Q: Two chains are in play. The target is TonB from Chitinophagaceae, possibly only one domain of it: MKKIFTLFLISCSSVLMAQQKDSIVKVPVSQLDSSVLTKVEVEASFPGGENAWNEYIRIAIEKNIKKIMRNKPSVGTCEVQFIVDRDGTITNVEALTLKNSTLAEIFTDAIKKGPRWKPATIDGKPVKAWRRQKVTFRAPD
The binder is a nanobody, and this is the starting design: QVQLQESGGGLVQAGGSLRLSCAASGSVSNIIQMGWYRQAPGKQREFVAISIFDYLKYAGSVKGRFTISRDNAKNTVYLQMNSLEPEDTAVYYCNVIQVSNEYWGQGTQVTVSA

The two are predicted to dock like this:
């Protein structure tokens, strides 16, 4: 009786410590899917790296600049989040800022229509993980 | 990282002209927009002109008098300022935006005497 109760108390303390360590996961409701990570060893990346990513997005904005400029609330930073799956496919693309703006539509559409990404890894193994990207645009009235 | 250097400011009589330059150096690939802002003493920084690719936009107070242009080979943006008025007196700041990063120059003084 006393030994069982003591072990249960120790087990509760160990569970509480493990839960505290796991509490560092700070992501949207979709992150409650245990297969989608926010912290990884190697982040998911666009094929060709950051320079290729910047060029891809620059081209997407340039192709749509007239549409963007007709819709004046595109001032500031548009941040988006999306999931990169283990095979590099992109899902759950959504704007976190400048929602419903033409810039957000162009930026999210470019991500959806883009190539597969190089997936994030832990111990060299592909994992499903969140990514965030942003575009800054300043076109005052 | 991008470094910006403005030049071409100075003292000019009303009705005169100045040409400002802003040279971008460092990691200058994939610049989306380059532009000019100004700040008069005791006032907030205000928009003057921008170039986003070939799209140009001007503040109403400078439209028809100021012209923005770019030399992409030199990663340099210019502001040709004609028919200057005393109200154009300010520190003029260069602004450059890459995809996610925004940079500001240290400013160049423009003073227009009556």
């Amino acid at each position: 009786m006393k030994k069982i109760f003591t072990l249960f108390l120790i087990s509760c303390s160990s569970v509480l410590m493990a839960q505290q360590k796991d509490s560092i996961v700070k992501v949207p409701v979709s992150q409650l899917d245990s297969s989608v990570l926010t912290k990884v060893e190697v982040e998911a990346s666009f094929p060709g790296g950051e320079n290729a990513w910047n060029e891809y997005i620059r081209i997407a904005i340039e192709k749509n600049i007239k549409k963007i400029m007709r819709n004046k609330p595109s001032v500031g930073t548009c941040e988006v989040q999306f999931i990169v799956d283990r095979d590099g496919t992109i899902t759950n693309v959504e704007a976190l800022t400048l929602k419903n703006s033409t810039l957000a539509e162009i930026f999210t559409d470019a991500i959806k229509k883009g190539p597969r990404w190089k997936p994030a890894t832990i111990d060299g193994k592909p994992v499903k993980a969140w990514r965030r990207q942003k575009v800054t645009f300043r076109a005052p009235d | 990282q991008v470094q910006l250097q403005e030049s071409g400011g100075g003292l000019v009589q009303a009705g005169g002209s100045l040409r400002l330059s802003c040279a971008a150096s460092g990691s200058v690939s994939n610049i989306i927009q380059m532009g000019w802002y100004r700040q008069a003493p005791g006032k907030q920084r205000e928009f003057v002109a921008i170039s986003i690719f070939d799209y140009l936009k001007y503040a109403g107070s400078v439209k028809g008098r100021f012209t923005i242009s770019r030399d992409n080979a030199k990663n340099t943006v210019y502001l040709q300022m004609n028919s200057l008025e005393p109200e154009d007196t300010a520190v003029y700041y260069c602004n450059v935006i890459q995809v996610s990063n925004e940079y500001w120059g240290q400013g160049t003084q423009v003073t227009v005497s009556a």
Which part of the target does it face?

A: TonB is the protein that passes inner-membrane energy to transporters in the outer membrane of many bacteria. The modelled site combines helical residues between E50 and M69, a strand from K134 to F137, and a loop from R138 to D141. It has greasy patches (I57, I61, I65, M69, V135, F137) set among charged residues (E50, E55, E62, R58, K66, K134, R138). Binder residues are counted sequentially along the chain shown, not by an antibody scheme. Every verdict on binding here is computed from a predicted interface, and the structures are modelled too; nothing is measured.

Q: Step 1 is S100L, in CDR3. In the starting design, the first incumbent, S100 packs against target K134 and its backbone hydrogen-bonds to T136. What does leucine do?

A: It is predicted to destabilize the complex, so the incumbent stays. L100 makes only light contact with E50, N54, K134 and T136, and the backbone hydrogen bond is gone. A likely reason is that a greasy side chain gains little among such polar neighbours.

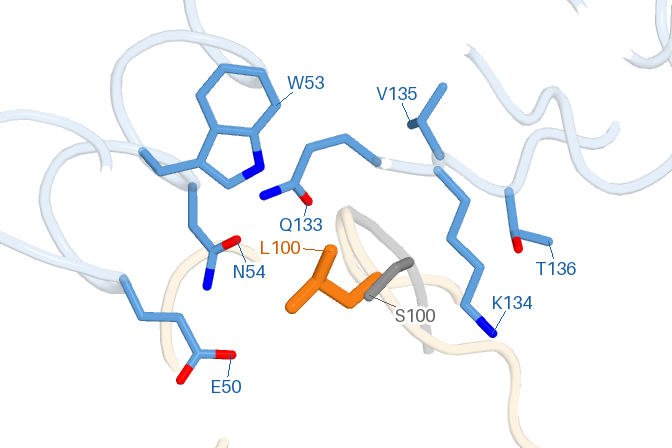
S100L in close-up, with the old side chain gray, the new one orange and target residues, including K134 and T136, in blue. Dashes in these pictures mark polar contacts in a single prediction; the description keeps to bonds found in a majority of the models.

Q: Step 2 is F53Y, in CDR2. F53 lies against target R58, I61, E62 and I65. What changes with tyrosine?

A: The predicted effect is negative, and F53 remains. Y53 still packs on R58 and E62 but loses I61 and I65, the two greasy partners. The added hydroxyl probably suits that patch poorly.

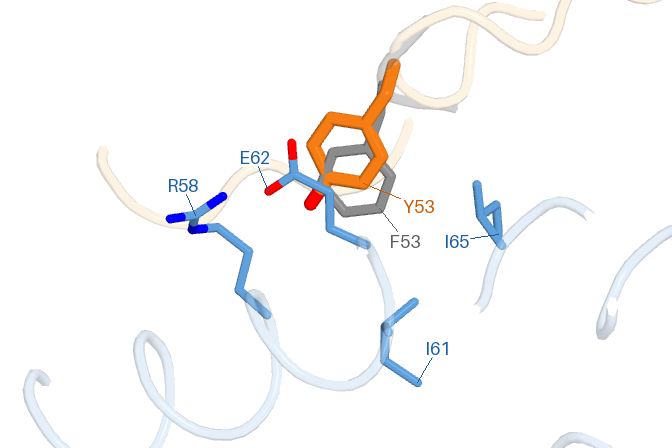
F53Y in close-up, with target residues R58, I61, E62 and I65.

Q: Step 3 joins three mutations, I31D/I52L/K57W. I31 in CDR1 only grazes R58. In CDR2, I52 packs on I65, M69 and F137, while K57 packs on D141 and its side chain hydrogen-bonds to the backbone of P140. How does the trio fare?

A: The prediction is close to neutral, and the incumbent is kept. D31 still only grazes R58. L52 holds I65 and F137 but drops M69, and W57 gives up the hydrogen bond for packing on M69, A139 and P140. Gains and losses may roughly cancel, though the trio cannot show what each mutation does alone.

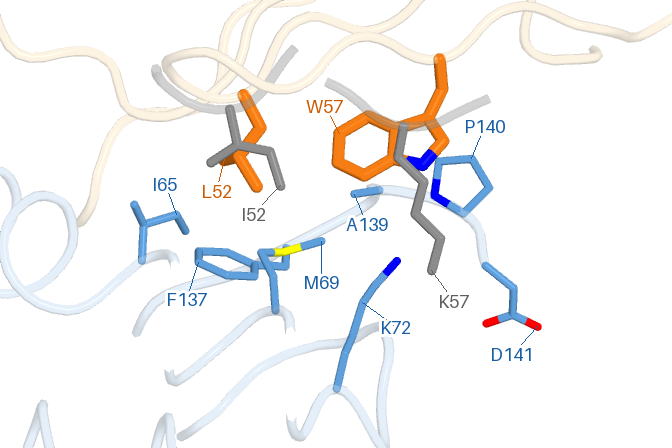
I52L and K57W in close-up, with target residues including I65, M69, F137, A139 and P140.

Q: Step 4 returns to position 53 with F53W, again replacing the phenylalanine that touches R58, I61, E62 and I65. What does tryptophan do there?

A: It is predicted to destabilize the complex, so F53 stays. W53 keeps R58, I61 and E62 but loses I65, and nearby N30 loses its contacts with E55 and R58. The larger ring system probably fits this spot less well.

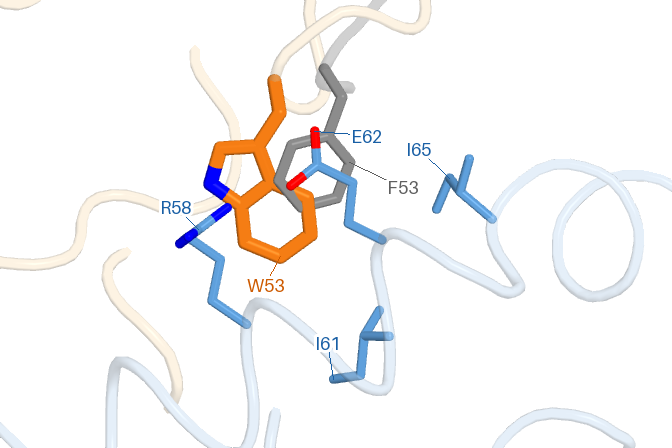
F53W in close-up, with target residues R58, I61, E62 and I65.

Q: Step 5 is S27L/N30G/L56T. S27 in CDR1 and L56 in CDR2 have no steady target contact. N30 in CDR1 packs on N54, E55 and R58 and hydrogen-bonds to R58. What is the result?

A: The predicted effect is positive, and all three mutations carry forward into a new incumbent. Yet G30 only skims N54, E55 and R58, while L27 and T56 find no steady partner. Y55 does gain packing on I65, but S100 loses its backbone hydrogen bond to T136. The contacts do not explain the improvement, and no single mutation can claim it.

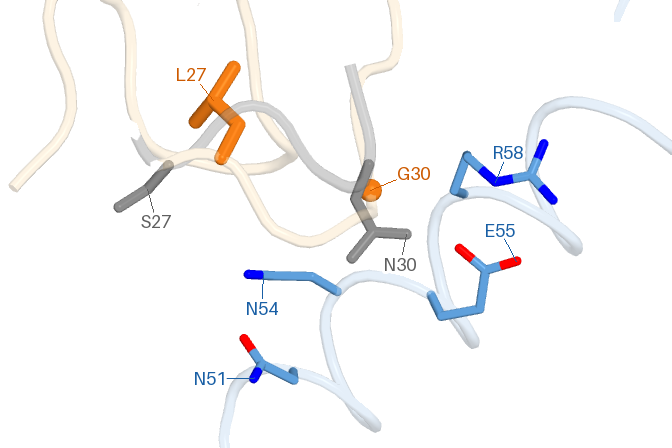
S27L and N30G in close-up, with target residues N51, N54, E55 and R58.

Q: Step 6 is Q33D, in CDR1. Q33 packs on R138, and its side chain hydrogen-bonds to that residue's backbone. What does aspartate do?

A: It is predicted to stabilize the complex, and D33 joins the incumbent. D33 forms a salt bridge with R138. S29 also gains hydrogen bonds to N51 and N54, while K57 loses its bond to the backbone of P140. Because this mutation stands alone, the gain belongs to it, and a negative charge facing an arginine is the likely reason.

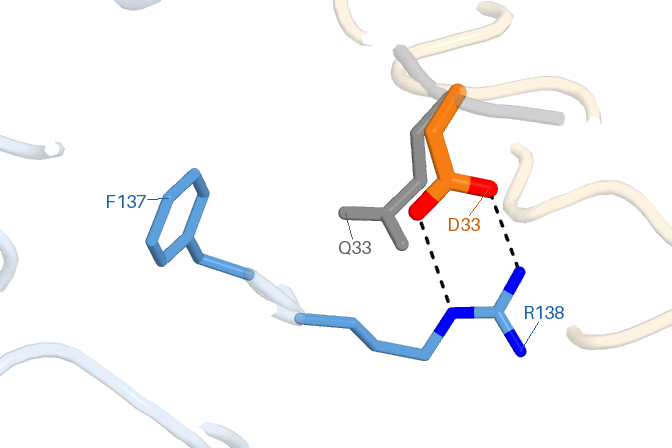
Q33D in close-up, with target residues F137 and R138.

Q: Step 7 is I97K, in CDR3. I97 packs on T136 and R138. How does lysine fare?

A: The prediction turns strongly negative, and I97 is retained. The modelled placement is too uncertain to read any contacts for K97. Bringing a positive charge towards R138 probably causes repulsion.

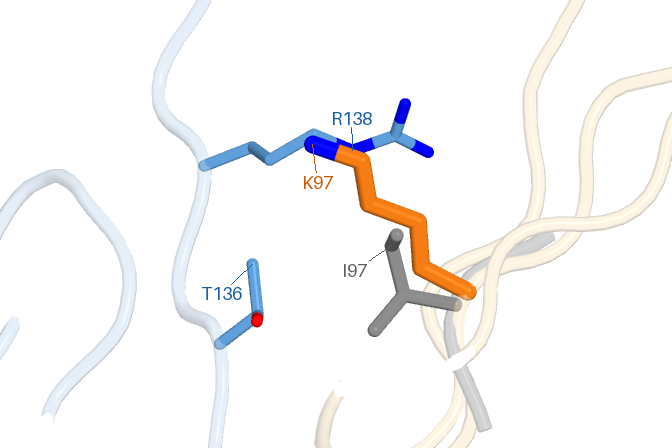
I97K in close-up, laid onto the earlier design's pose, with target residues T136 and R138.

Q: Step 8 is L27S/S29F/G30N, all in CDR1. In the current incumbent, L27 packs on E50 and N51. The S29 side chain hydrogen-bonds to both the side chain and backbone of N51, and its backbone bonds to N54. G30 only skims N54, E55 and R58. What happens?

A: The trio is predicted to destabilize the complex strongly, so the incumbent is unchanged. N30 does recover its packing on N54, E55 and R58 and its hydrogen bond to R58. S27 and F29, however, have no steady contact. Losing the polar links of S29 may contribute, since phenylalanine cannot replace its hydroxyl, but the three effects are not separated.

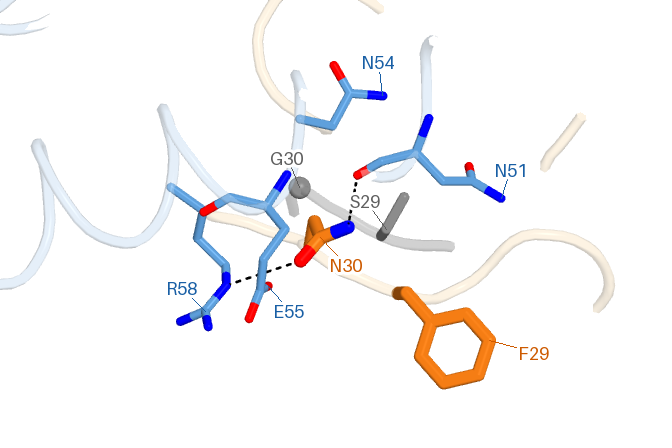
S29F and G30N in close-up, with target residues N51, N54, E55 and R58.

Q: Step 9 is L27S/D54F/I97Q. L27 packs on E50 and N51, D54 in CDR2 has no steady contact, and I97 packs on T136 and R138. What does this set do?

A: The predicted effect is positive, and all three mutations enter the incumbent, which returns position 27 to serine. S27 only grazes N51, F54 packs on I65 and K66, and Q97 keeps both contacts of the old isoleucine. S29 loses its hydrogen bonds to N51 and N54. The packing of F54 is the clearest gain, but the set does not show which mutation matters.

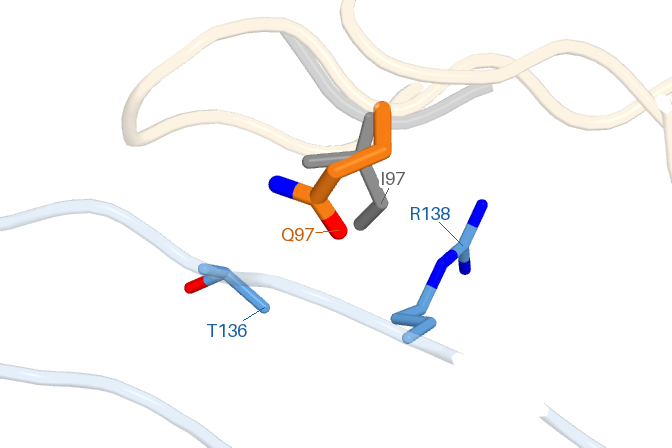
I97Q in close-up, with target residues T136 and R138.

Q: Step 10 is F54T, replacing the phenylalanine that now packs on I65 and K66. What does threonine do?

A: The prediction hardly moves, and F54 stays in the incumbent. T54 has no steady target contact, while I52 picks up M69. The packing of F54 therefore seems to count for little by itself, perhaps because this smaller side chain is offset by that shift.

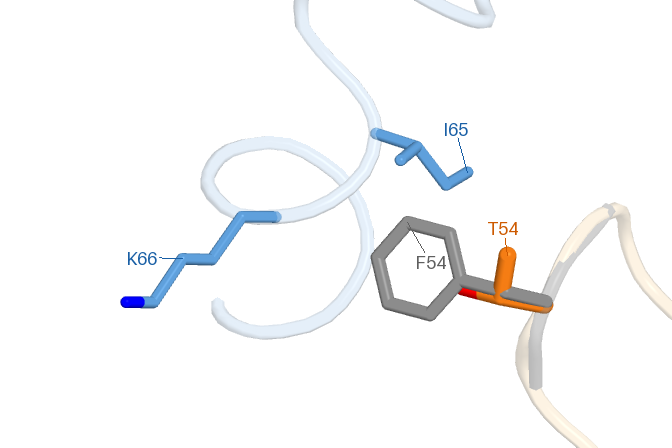
F54T in close-up, with target residues I65 and K66.

Q: Step 11 is G30N/Y55E/Q97I. G30 makes only light contact with N54, E55 and R58, Y55 in CDR2 packs on I65 and M69, and Q97 packs on T136 and R138. How does the combination do?

A: It is predicted to destabilize the complex strongly, so none of it is kept. N30 again packs on N54, E55 and R58 and hydrogen-bonds to R58. E55 touches I65, K66 and M69, whereas I97 keeps only T136. The salt bridge between D33 and R138 disappears, and losing that charge pairing is a plausible part of the cost. Which mutation is responsible remains open.

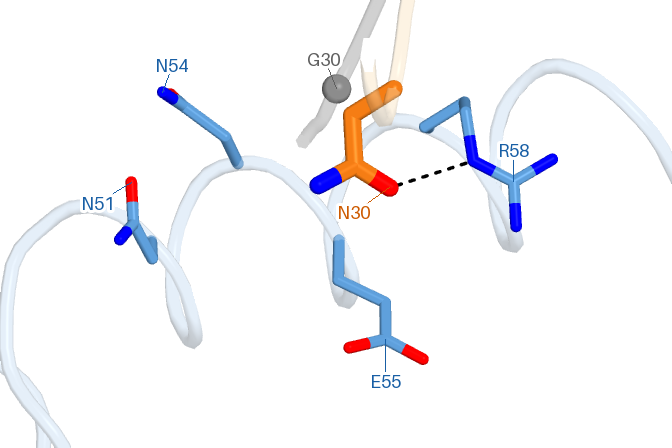
G30N in close-up, with target residues N51, N54, E55 and R58.

Q: Step 12 is N95G, in CDR3. N95 hydrogen-bonds to R138. What follows when that side chain is removed?

A: There is little predicted change, and N95 stays. G95 barely meets R138, and Q97 loses its packing there too, as does I32 on R58 and I61. The salt bridges from D33 and E102 to R138 remain, which may be why the loss is tolerated.

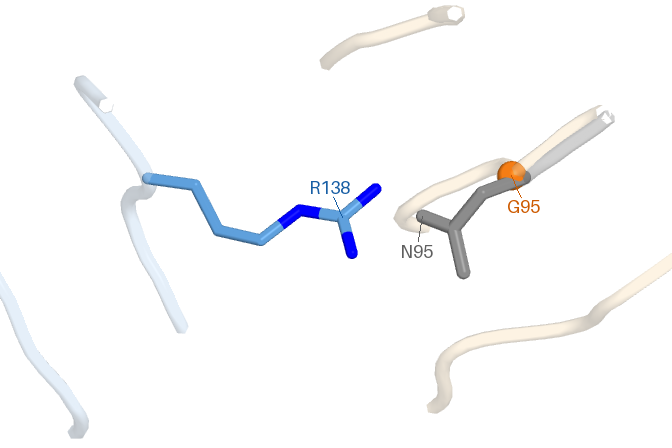
N95G in close-up, with target residue R138.

Q: Step 13 is G30N/Y55Q/Q97I. The old residues are those of step 11: G30 lightly touching N54, E55 and R58, Y55 on I65 and M69, and Q97 on T136 and R138. What does this version do?

A: The predicted effect is strongly negative, and the incumbent holds. N30 regains its packing and its hydrogen bond to R58, and I97 packs on both T136 and R138. Q55 makes only slight contact with K66 and M69. The D33 salt bridge with R138 is lost again, a likely part of the cost, though the mutations remain entangled.

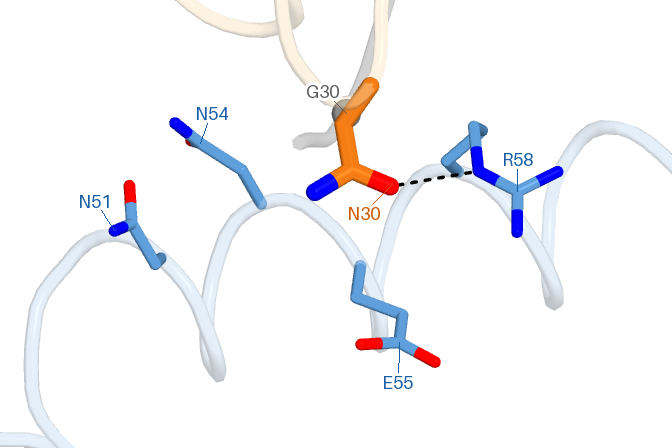
G30N in close-up, with target residues N51, N54, E55 and R58.

Q: Step 14 is S27R/F53W/V99F. S27 grazes N51, and F53 packs on R58, I61, E62 and I65. V99 in CDR3 packs on N54, I57 and V135 and pairs backbone to backbone with T136. What is the outcome?

A: The complex is predicted to be strongly destabilized, so all three old residues stay. The model gives no trustworthy placement from which to read new contacts. Added bulk at positions 53 and 99 may be hard to fit, and F53W is already unfavorable alone in step 4, but the shares cannot be divided.

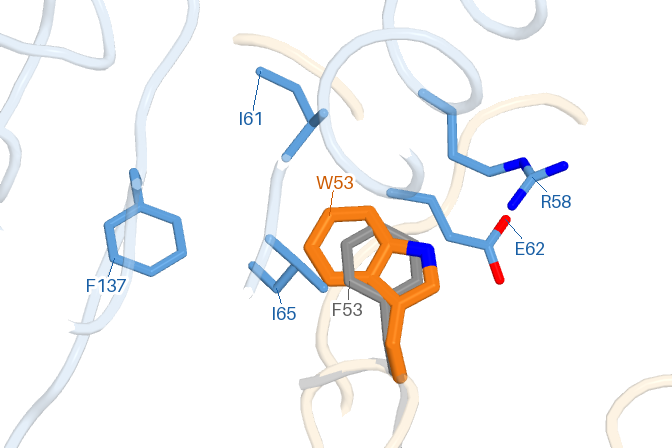
F53W in close-up, laid onto the earlier design's pose, with target residues R58, I61, E62, I65 and F137.

Q: Step 15 is Y55E by itself, replacing the tyrosine that packs on I65 and M69. What does glutamate do alone?

A: The predicted effect is about nil, and Y55 stays. E55 keeps M69 and loses I65, while I52 gains I65 and F54 lets go of I65 and K66. The contacts do not say why this balances out. The result does suggest that Y55E alone is not what sinks step 11, which points towards G30N, Q97I or an interplay among the mutations.

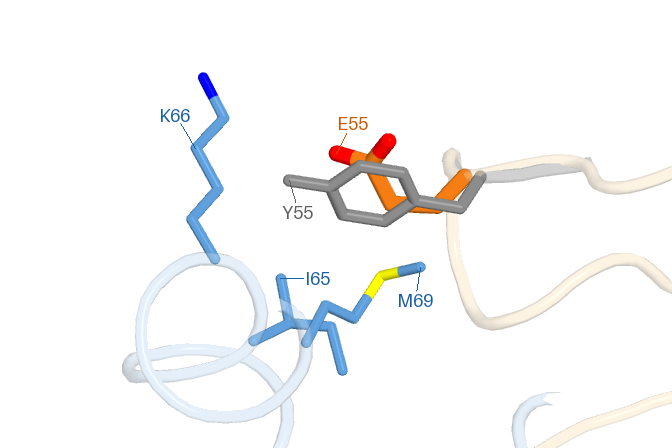
Y55E in close-up, with target residues I65, K66 and M69.

Q: Step 16 is I32K/Y55G/S100P. I32 in CDR1 packs on R58 and I61, Y55 on I65 and M69, and S100 on K134. How does this set fare?

A: The prediction is strongly negative, and the incumbent is unchanged. No new contacts can be read with confidence. A lysine at position 32 would put a positive charge near R58, a probable source of repulsion, but the set does not isolate it.

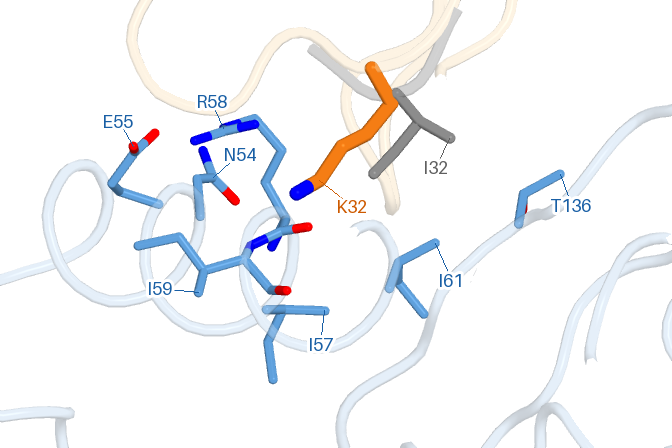
I32K in close-up, laid onto the earlier design's pose, with target residues including R58 and I61.

Q: Step 17 is I31W/Q97K/Q98L. I31 only grazes R58, Q97 packs on T136 and R138, and Q98 in CDR3 packs on N54. What does this set do?

A: It is predicted to destabilize the complex strongly, and nothing is carried forward. The new side chains have no reliable modelled position. K97 again brings a positive charge towards R138, as in step 7, so repulsion is a likely contributor, although the other two mutations may matter too.

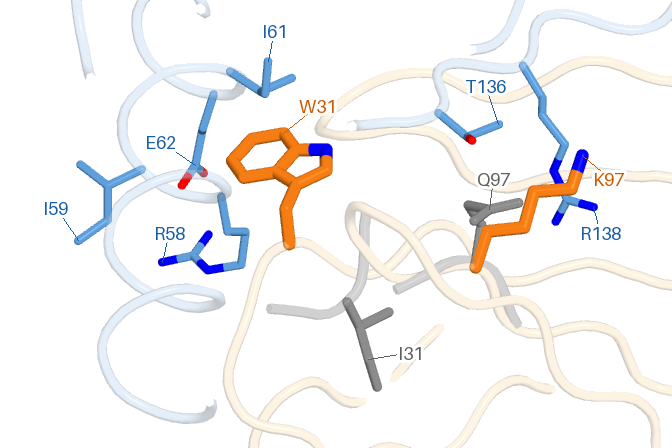
I31W and Q97K in close-up, laid onto the earlier design's pose, with target residues including R58, T136 and R138.

Q: Which design stands at the end, and how does it differ from the start?

A: The incumbent from step 9 is the overall best. It carries N30G/Q33D/D54F/L56T/I97Q relative to the start, and its complex is predicted to be far more stable, with a confidently modelled interface. Whether it binds in reality is unknown. Its sequence is: QVQLQESGGGLVQAGGSLRLSCAASGSVSGIIDMGWYRQAPGKQREFVAISIFFYTKYAGSVKGRFTISRDNAKNTVYLQMNSLEPEDTAVYYCNVQQVSNEYWGQGTQVTVSA

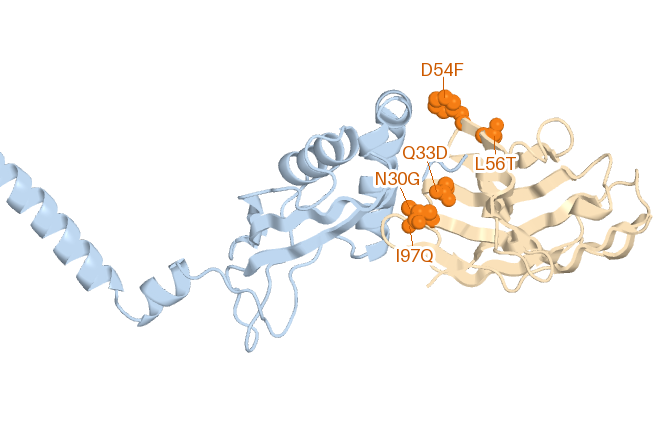
The whole final complex, with the target pale blue, the binder pale orange and the side chains that differ from the start shown as orange spheres.

Q: What, then, does this target want from a binder?

A: The predictions favor negative charge facing R138. D33 offers the clearest single gain, and E102, never varied here, makes a second salt bridge to the same arginine. Near that residue, position 97 should avoid lysine, which is strongly unfavorable alone and appears in another failing set. Glutamine or isoleucine can sit there, though Q97I fails twice in company with G30N.

The greasy helical patch around I61 and I65 favors phenylalanine at position 53; tyrosine and tryptophan are each worse alone. V99 adds compact, greasy packing on I57 and V135 along with backbone pairing to T136, so keeping it is sensible, although V99F is tested only in a set. Position 100 favors small, polar serine: leucine is worse alone, and proline appears only in a failing set.

Other positions are more forgiving or less certain. Threonine at 54, glutamate at 55 and glycine at 95 each change little alone. Glycine at 30 belongs to a favorable set, and asparagine fails in three later sets despite making more contacts, so glycine is the safer choice, without proof that it helps by itself. Serine at 29 and isoleucine at 32 are also best kept, since their replacements appear only in failing sets. Above all, the predictions favor matching charge at R138 and fit around F53 over simply adding contacts.